# Editing a nanobody against dihydroneopterin aldolase

The target is dihydroneopterin aldolase from Pseudomonadota.

Target sequence: MADYTTILDGLEVAMRLGIHPHEAAPQRVRLSVWMTVDYADPPSADAIDEVLDYDFLRDGILAMAAGPGFALQETLVEAIAALCLADPRVRQVRVRSLKPDVYPDAAVGCEIVRTR

Starting nanobody, numbered sequentially like the target: QVQLQESGGGLVAAGGSLRLSCAASGNLSRMLVAGWYRQAPGKERELVASILLNVLTEYADSVKGRFTISRDNAKNTVYLAMASLKPEDTAVYYCAAAGPSGVGGNYLEEEAYNYWGQGTQVTVSS

Predicted starting complex, target first:
Amino acid sequence: MADYTTILDGLEVAMRLGIHPHEAAPQRVRLSVWMTVDYADPPSADAIDEVLDYDFLRDGILAMAAGPGFALQETLVEAIAALCLADPRVRQVRVRSLKPDVYPDAAVGCEIVRTR
Amino acid sequence: QVQLQESGGGLVAAGGSLRLSCAASGNLSRMLVAGWYRQAPGKERELVASILLNVLTEYADSVKGRFTISRDNAKNTVYLAMASLKPEDTAVYYCAAAGPSGVGGNYLEEEAYNYWGQGTQVTVSS
């Protein structure tokens, strides 16, 4: 039994996020995902099909960003967590969302951890 | 590559219900978004419902509260449950889907979908 953490760190997207009128335009959002993945055995061949395909995760997040947006960061991180947990090999996921432009000297965000 | 085939259409009295199914050949779980569109005679094809990643659903205002989209990747099937049907719901209903390479923009827009079914007729009698 082998535990690996697959990381998508600091993906920046433009998306509509928030309920304030000036938030109707896309904003920069920085997203990070840590997935604890349970492989039955350590990868023995150097082959992509033995490990989690993080390209699908990135593409799913980009599709969310291209859509109508979210009112709450909490809703966004829950959607990303649900995407990750759709792969049965994912045992635990951590998702962090940051809005880096809310303050000149701080980012504001939300982080969750979900376990299978 | 995904191929889509709709079923479940037919004639139904106003106030009735139907459930449309869209069988997919290929791996539906690799599709980021699935949706249902409809086209009445002489009208533009319009979005009825979409579902992104089994998580985010959107509905046309005209069907909210009456229609429900769902997908079951294990059965390679997308569903549209339709209740409280009205004569204005009469149309050909199309199943549509998009994967990562096909999503070129807002998935509420028709051009974001690159796989389409042949359509199934729904007729609601008054």

All structures and outcomes here are computed predictions, judged at the binding interface, and none is measured.

## Leu53Phe

Carrying Leu53Phe, the binder is predicted to bind like the incumbent, the best design so far. In CDR2, either side chain rests against the target's helical residues Phe56, Gly60 and Leu83. The ring seems to fit without adding anything, and the starting design stays.

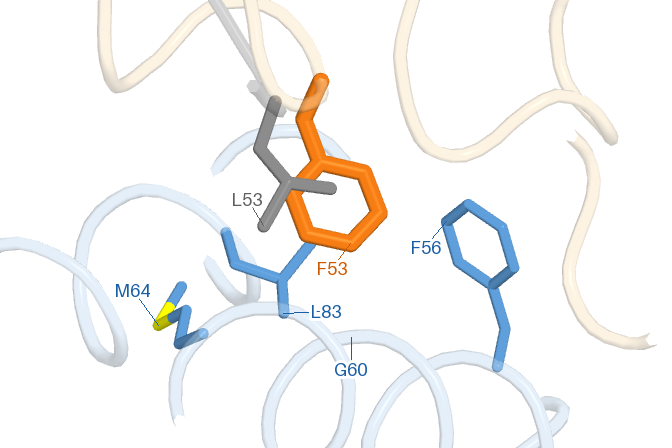
Leu53Phe is shown near target Phe56, Gly60, Met64 and Leu83, with the old side chain gray, the new one orange and target residues blue. In every panel, a dashed line is a polar contact in that particular model; the text goes by what most predictions agree on, which may be fewer bonds.

## Leu32Tyr + Pro100Leu

For Leu32Tyr + Pro100Leu, we'd expect much weaker binding than the incumbent's. Leu32 in CDR1 lies against target Phe56 and Asp59, which Pro100 in CDR3 only grazes. The candidate has no reliable placement on the target. Tyrosine's bulk or the loss of proline's rigidity could be responsible, and both edits are dropped.

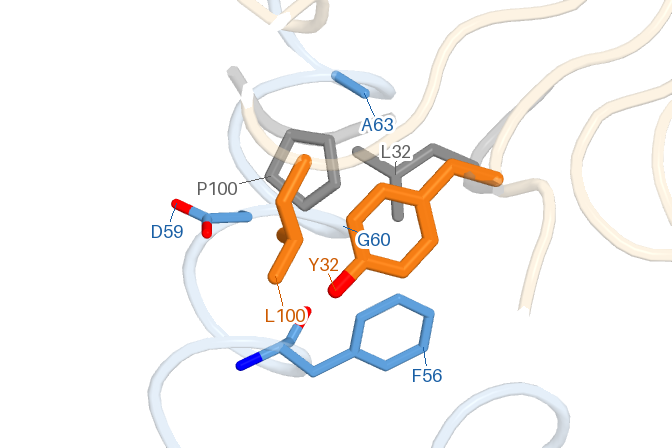
Leu32Tyr + Pro100Leu is laid onto the earlier design's pose, beside target Phe56, Asp59, Gly60 and Ala63.

## Gly105Tyr

The Gly105Tyr mutant looks like an improvement in predicted binding. This CDR3 position only brushes target Ala66, before and after, so the contacts don't explain the gain. Replacing a flexible glycine may steady the loop. The candidate becomes the incumbent.

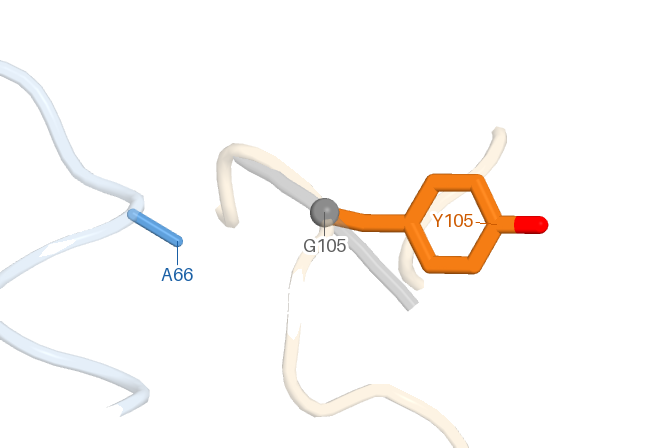
Gly105Tyr is shown with target Ala66.

## Tyr105Asn + Tyr107Phe

The prediction for Tyr105Asn + Tyr107Phe is a setback. Asn105 still skims target Ala66, and Phe107 keeps the tyrosine's place against the target loop at Gly67 and Pro68.

However, the binder shifts. Its Leu52 gains target Phe70 but leaves Ala63, its Leu53 reaches Ala79 and Ala82, and its Leu32 loses Phe56 and Asp59. Either edit could cause the move, and both tyrosines stay.

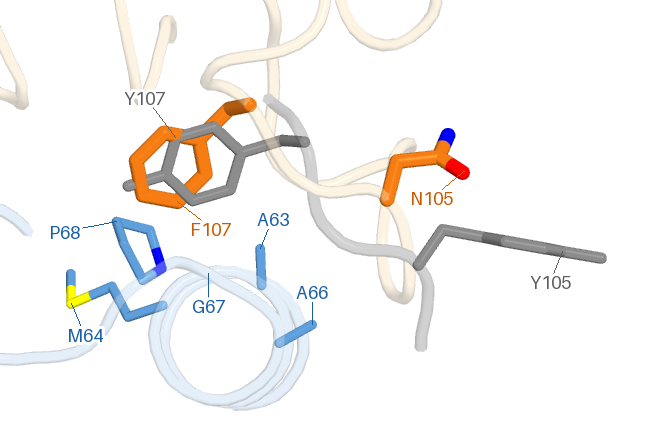
Tyr105Asn + Tyr107Phe is shown with target Ala63, Met64, Ala66, Gly67 and Pro68.

## Leu52Phe

With Leu52Phe, the binder is modelled to bind worse than the incumbent. The CDR2 ring meets target Ala63 and Met64, as leucine does. Binder Leu32 gains target Gly60 and binder Pro100 gains Asp59, but binder Val55 loses Ala82 and Leu83. Leucine's shape may let its neighbors sit better, and it is retained.

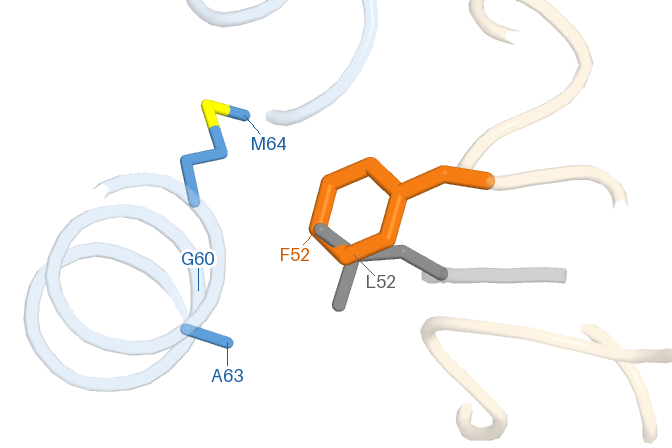
Leu52Phe is shown with target Gly60, Ala63 and Met64.

## Glu58Tyr

For Glu58Tyr, expected binding is on par with the incumbent's. Glu58 in CDR2 has only a glancing contact with target Pro68, and tyrosine makes no lasting one. The position appears peripheral, and the edit is not kept.

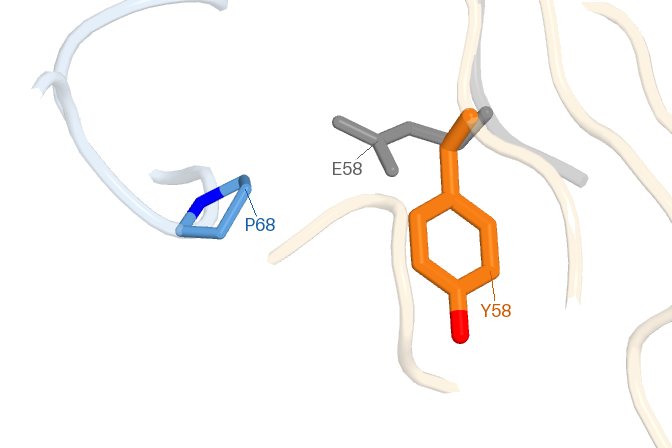
Glu58Tyr is shown with target Pro68.

## Leu56Ile

Leu56Ile looks like a wash in the prediction. The CDR2 leucine leans on target Phe70, while isoleucine also reaches Met64 and Ala79. Both isomers seem to suit this hydrophobic patch, and wider contact brings no clear benefit. The binder keeps Leu56.

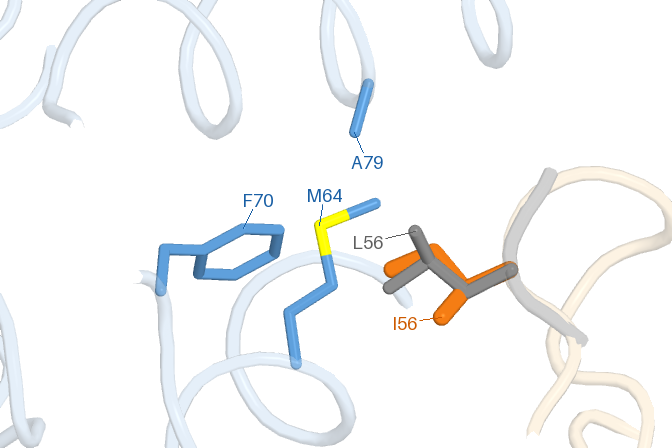
Leu56Ile is shown with target Met64, Phe70 and Ala79.

## Ala98Met

For Ala98Met, the computed result is an improvement. Alanine at this CDR3 position has no persistent target contact, whereas methionine just reaches target Ala63. Its long, flexible side chain may fill spare space or support the loop, though so light a contact leaves the reason uncertain. Met98 joins Tyr105 in the incumbent.

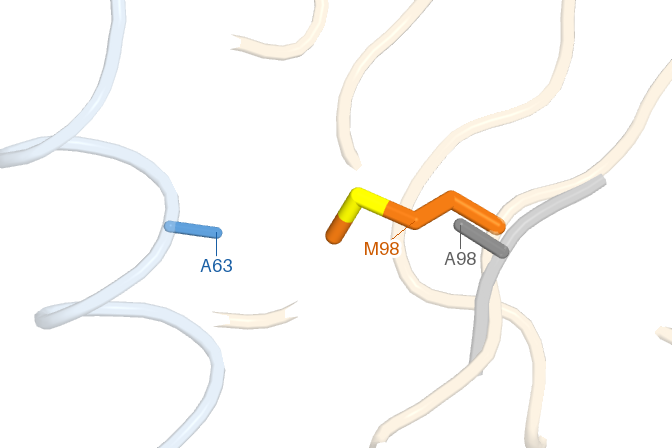
Ala98Met is shown with target Ala63.

## Met98Phe + Tyr105Met

Carrying Met98Phe + Tyr105Met, the binder is expected to bind worse than the incumbent. Phe98 loses the light touch on target Ala63, while Met105 grazes Ala66 as tyrosine does. A rigid ring may fit poorly where methionine can bend, but the loss of Tyr105 could matter as much. Neither edit is kept.

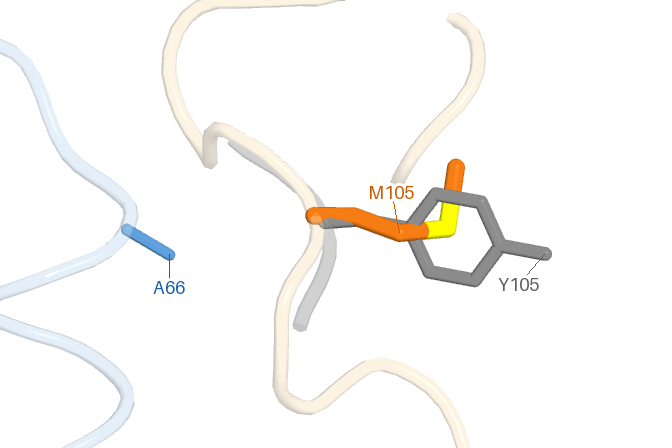
Tyr105Met is shown with target Ala66.

## Leu108Ile

For Leu108Ile, we'd expect binding to be far weaker than the incumbent's. Leu108 in CDR3 sits against target Pro68, which isoleucine scarcely reaches, and binder Val103 loses target Asp59. Isoleucine is just as hydrophobic but branches nearer the backbone, so shape probably matters here. Leucine stays.

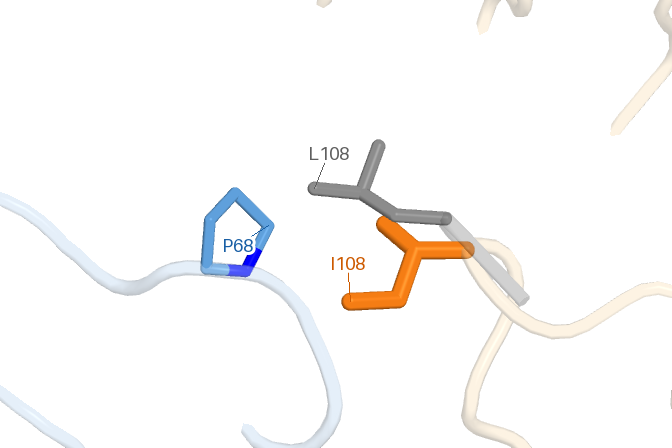
Leu108Ile is shown with target Pro68.

## Leu53Gly

The Leu53Gly mutant looks about even with the incumbent in predicted binding. Leucine contacts target Phe56 and Leu83, while glycine keeps only a faint touch on Leu83. Binder Leu32 gains target Gly60, which may compensate. The side chain at 53 seems dispensable in this setting, but the incumbent is unchanged.

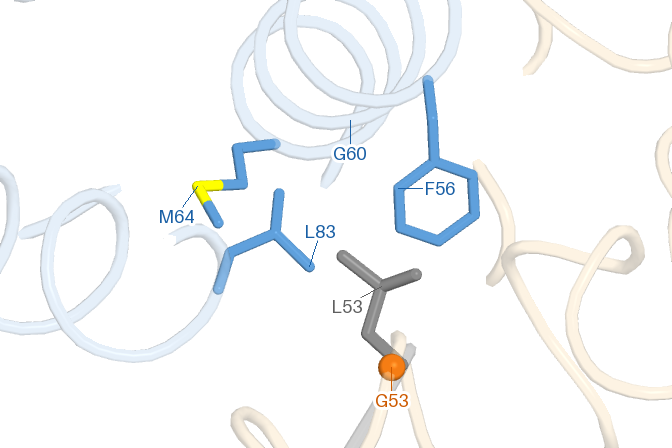
Leu53Gly is shown with target Phe56, Gly60, Met64 and Leu83.

## Leu32Lys + Leu108Met

Leu32Lys + Leu108Met amounts to a large predicted setback. The leucines meet different parts of the target, Leu32 at Phe56 and Asp59 and Leu108 at Pro68. With both replaced, no dependable binding arrangement emerges. Lysine could in principle pair with Asp59, but its charge may be costly beside Phe56, and methionine changes the shape at a sensitive position. Both edits are rejected, with the cause unresolved.

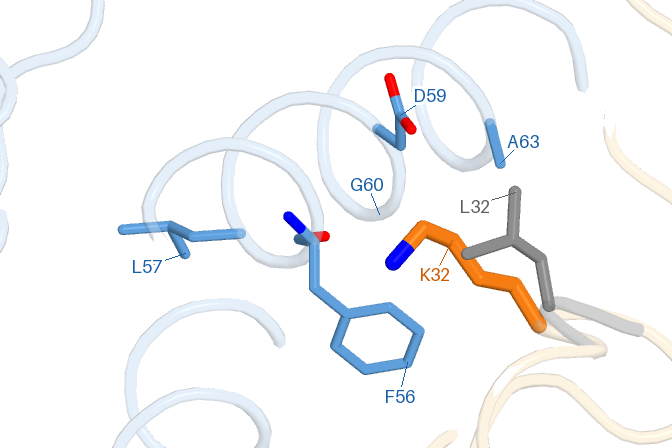
Leu32Lys is laid onto the earlier design's pose, beside target Phe56, Leu57, Asp59, Gly60 and Ala63.

## Leu53Asp + Val55Gln

With Leu53Asp + Val55Gln, the binder is predicted to bind far worse than the incumbent. In CDR2, Leu53 covers target Phe56 and Leu83, and Val55 covers Ala79 and Ala82. The candidate cannot be placed with confidence. Since glycine is tolerated at 53, losing leucine is an unlikely explanation by itself. Bringing charged or polar groups onto this nonpolar surface is a likelier one, though the edits cannot be separated. Both are discarded.

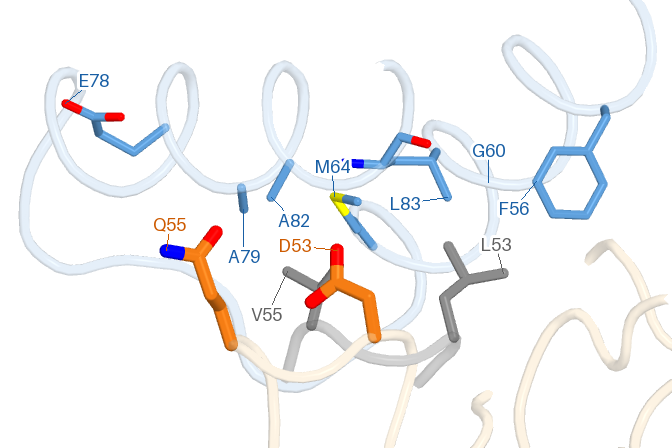
Leu53Asp + Val55Gln is shown with target Phe56, Gly60, Met64, Glu78, Ala79, Ala82 and Leu83.

## Leu108Gly

For Leu108Gly, expected binding is much weaker than the incumbent's. Glycine removes the side chain that meets target Pro68, and the binder's position becomes uncertain. Together with the isoleucine result, this suggests that leucine's fit against the proline ring helps anchor CDR3. Leu108 remains.

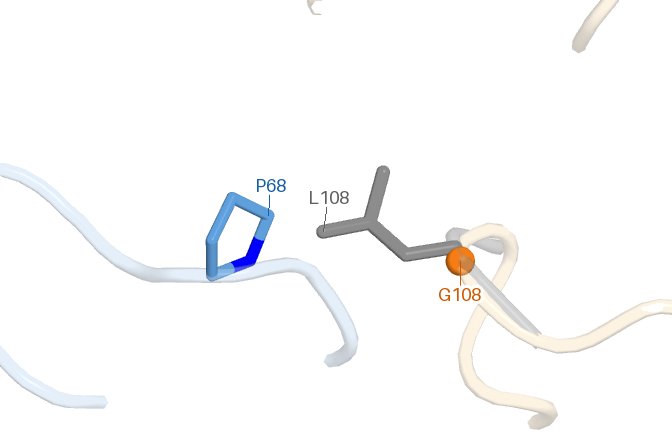
Leu108Gly is shown with target Pro68.

## Asn106Val

The Asn106Val mutant looks like a big step backward in the prediction. Asn106 in CDR3 lies against target Gly67, and with valine no convincing complex forms. Asparagine accommodates turn conformations that valine disfavors, so the loop's shape may suffer. The edit is dropped.

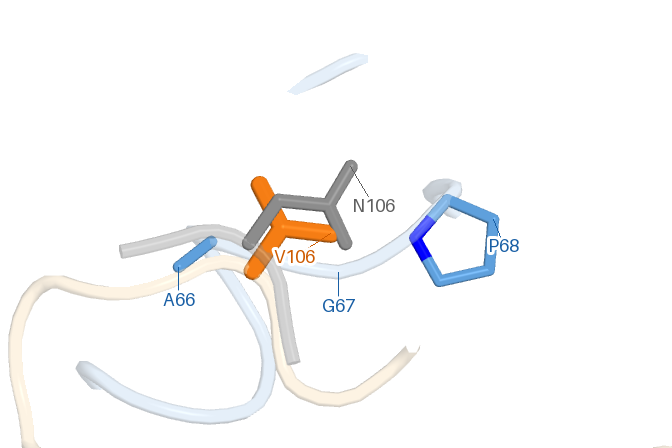
Asn106Val is shown with target Ala66, Gly67 and Pro68.

## Leu53Phe + Gly102Asn

The predicted result for Leu53Phe + Gly102Asn is an improvement. Position 53 keeps target Leu83 and trades Phe56 for Gly60, while position 102 in CDR3 has no stable target contact before or after. Binder Leu32 loses target Phe56, and binder Asn106 loses Gly67, so that contact is apparently not essential.

These contacts don't account for the gain. Leu53Phe alone is neutral in the starting design, but the background now differs and Gly102Asn is never tried alone, so neither edit can take the credit. Both enter the incumbent.

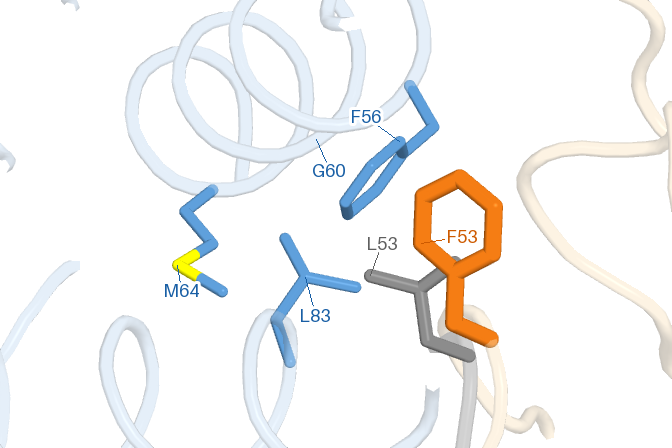
Leu53Phe is shown with target Phe56, Gly60, Met64 and Leu83.

## Leu52Ile

Carrying Leu52Ile, the binder is computed to bind worse than the incumbent. Isoleucine keeps target Ala63 and Met64. Nearby, binder Phe53 gains target Phe56, while binder Leu56 loses Met64. As with phenylalanine here, a different shape seems to disturb neighboring contacts, and Leu52 stays.

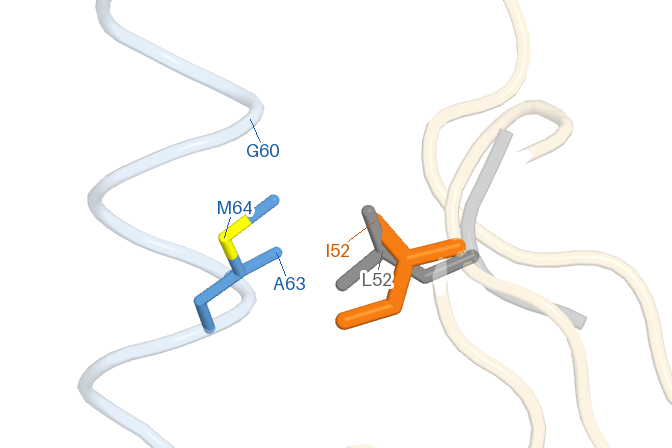
Leu52Ile is shown with target Gly60, Ala63 and Met64.

## Leu108Tyr

For Leu108Tyr, we'd expect weaker binding than the incumbent's. Tyrosine maintains the contact with target Pro68, which may be why the loss is milder than with isoleucine or glycine. Aromatic rings often stack well on proline, but leucine appears to fit this site better and is kept.

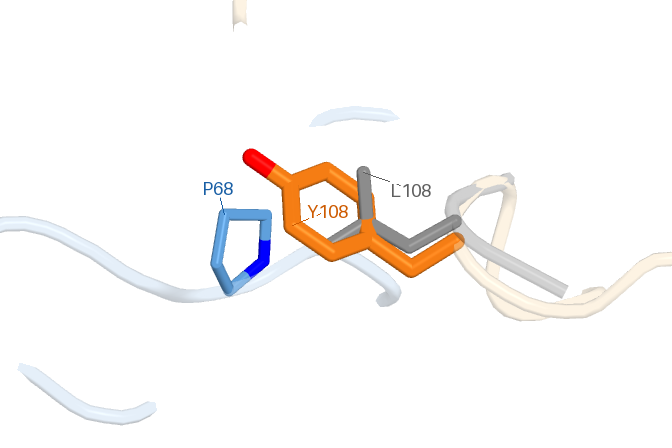
Leu108Tyr is shown with target Pro68.

## The resulting design

The best design carries Leu53Phe + Ala98Met + Gly102Asn + Gly105Tyr. It is predicted to bind far better than the starting nanobody, with moderate confidence in the modelled interface.

Final sequence: QVQLQESGGGLVAAGGSLRLSCAASGNLSRMLVAGWYRQAPGKERELVASILFNVLTEYADSVKGRFTISRDNAKNTVYLAMASLKPEDTAVYYCAAMGPSNVGYNYLEEEAYNYWGQGTQVTVSS

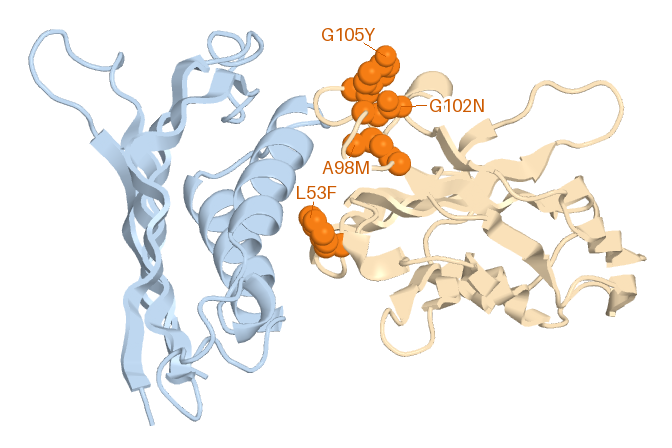
The whole final complex is shown with the target pale blue, the binder pale orange and the side chains that differ from the start as orange spheres.

## What this target wants from a binder

The predictions favor hydrophobic side chains over the target's largely nonpolar helical surface and adjoining loop. In CDR2, Leu52 covers target Ala63 and Met64, Phe53 covers Gly60 and Leu83, Val55 covers Ala79, Ala82 and Leu83, and Leu56 covers Met64, Phe70 and Ala79. Leu32 in CDR1 meets target Asp59. In CDR3, Val103 meets target Asp59 and Leu62, Tyr107 spans Ala63, Gly67 and Pro68, and Leu108 rests on Pro68.

On the binder, leucine is favored over every alternative tried at 52 and 108, and asparagine over valine at 106. Position 53 tolerates glycine, leucine or phenylalanine, 56 accepts leucine or isoleucine, and 58 takes glutamate or tyrosine. The individually supported gains are methionine at 98 and tyrosine at 105, both at the fringe of the interface. Asn102 is supported only together with Phe53.

The predictions argue against reshaping positions 52 and 108 or putting valine at 106. More tentatively, since the evidence comes from paired edits, they discourage replacing Leu32 or Tyr107 and placing charged or polar side chains at 53 and 55.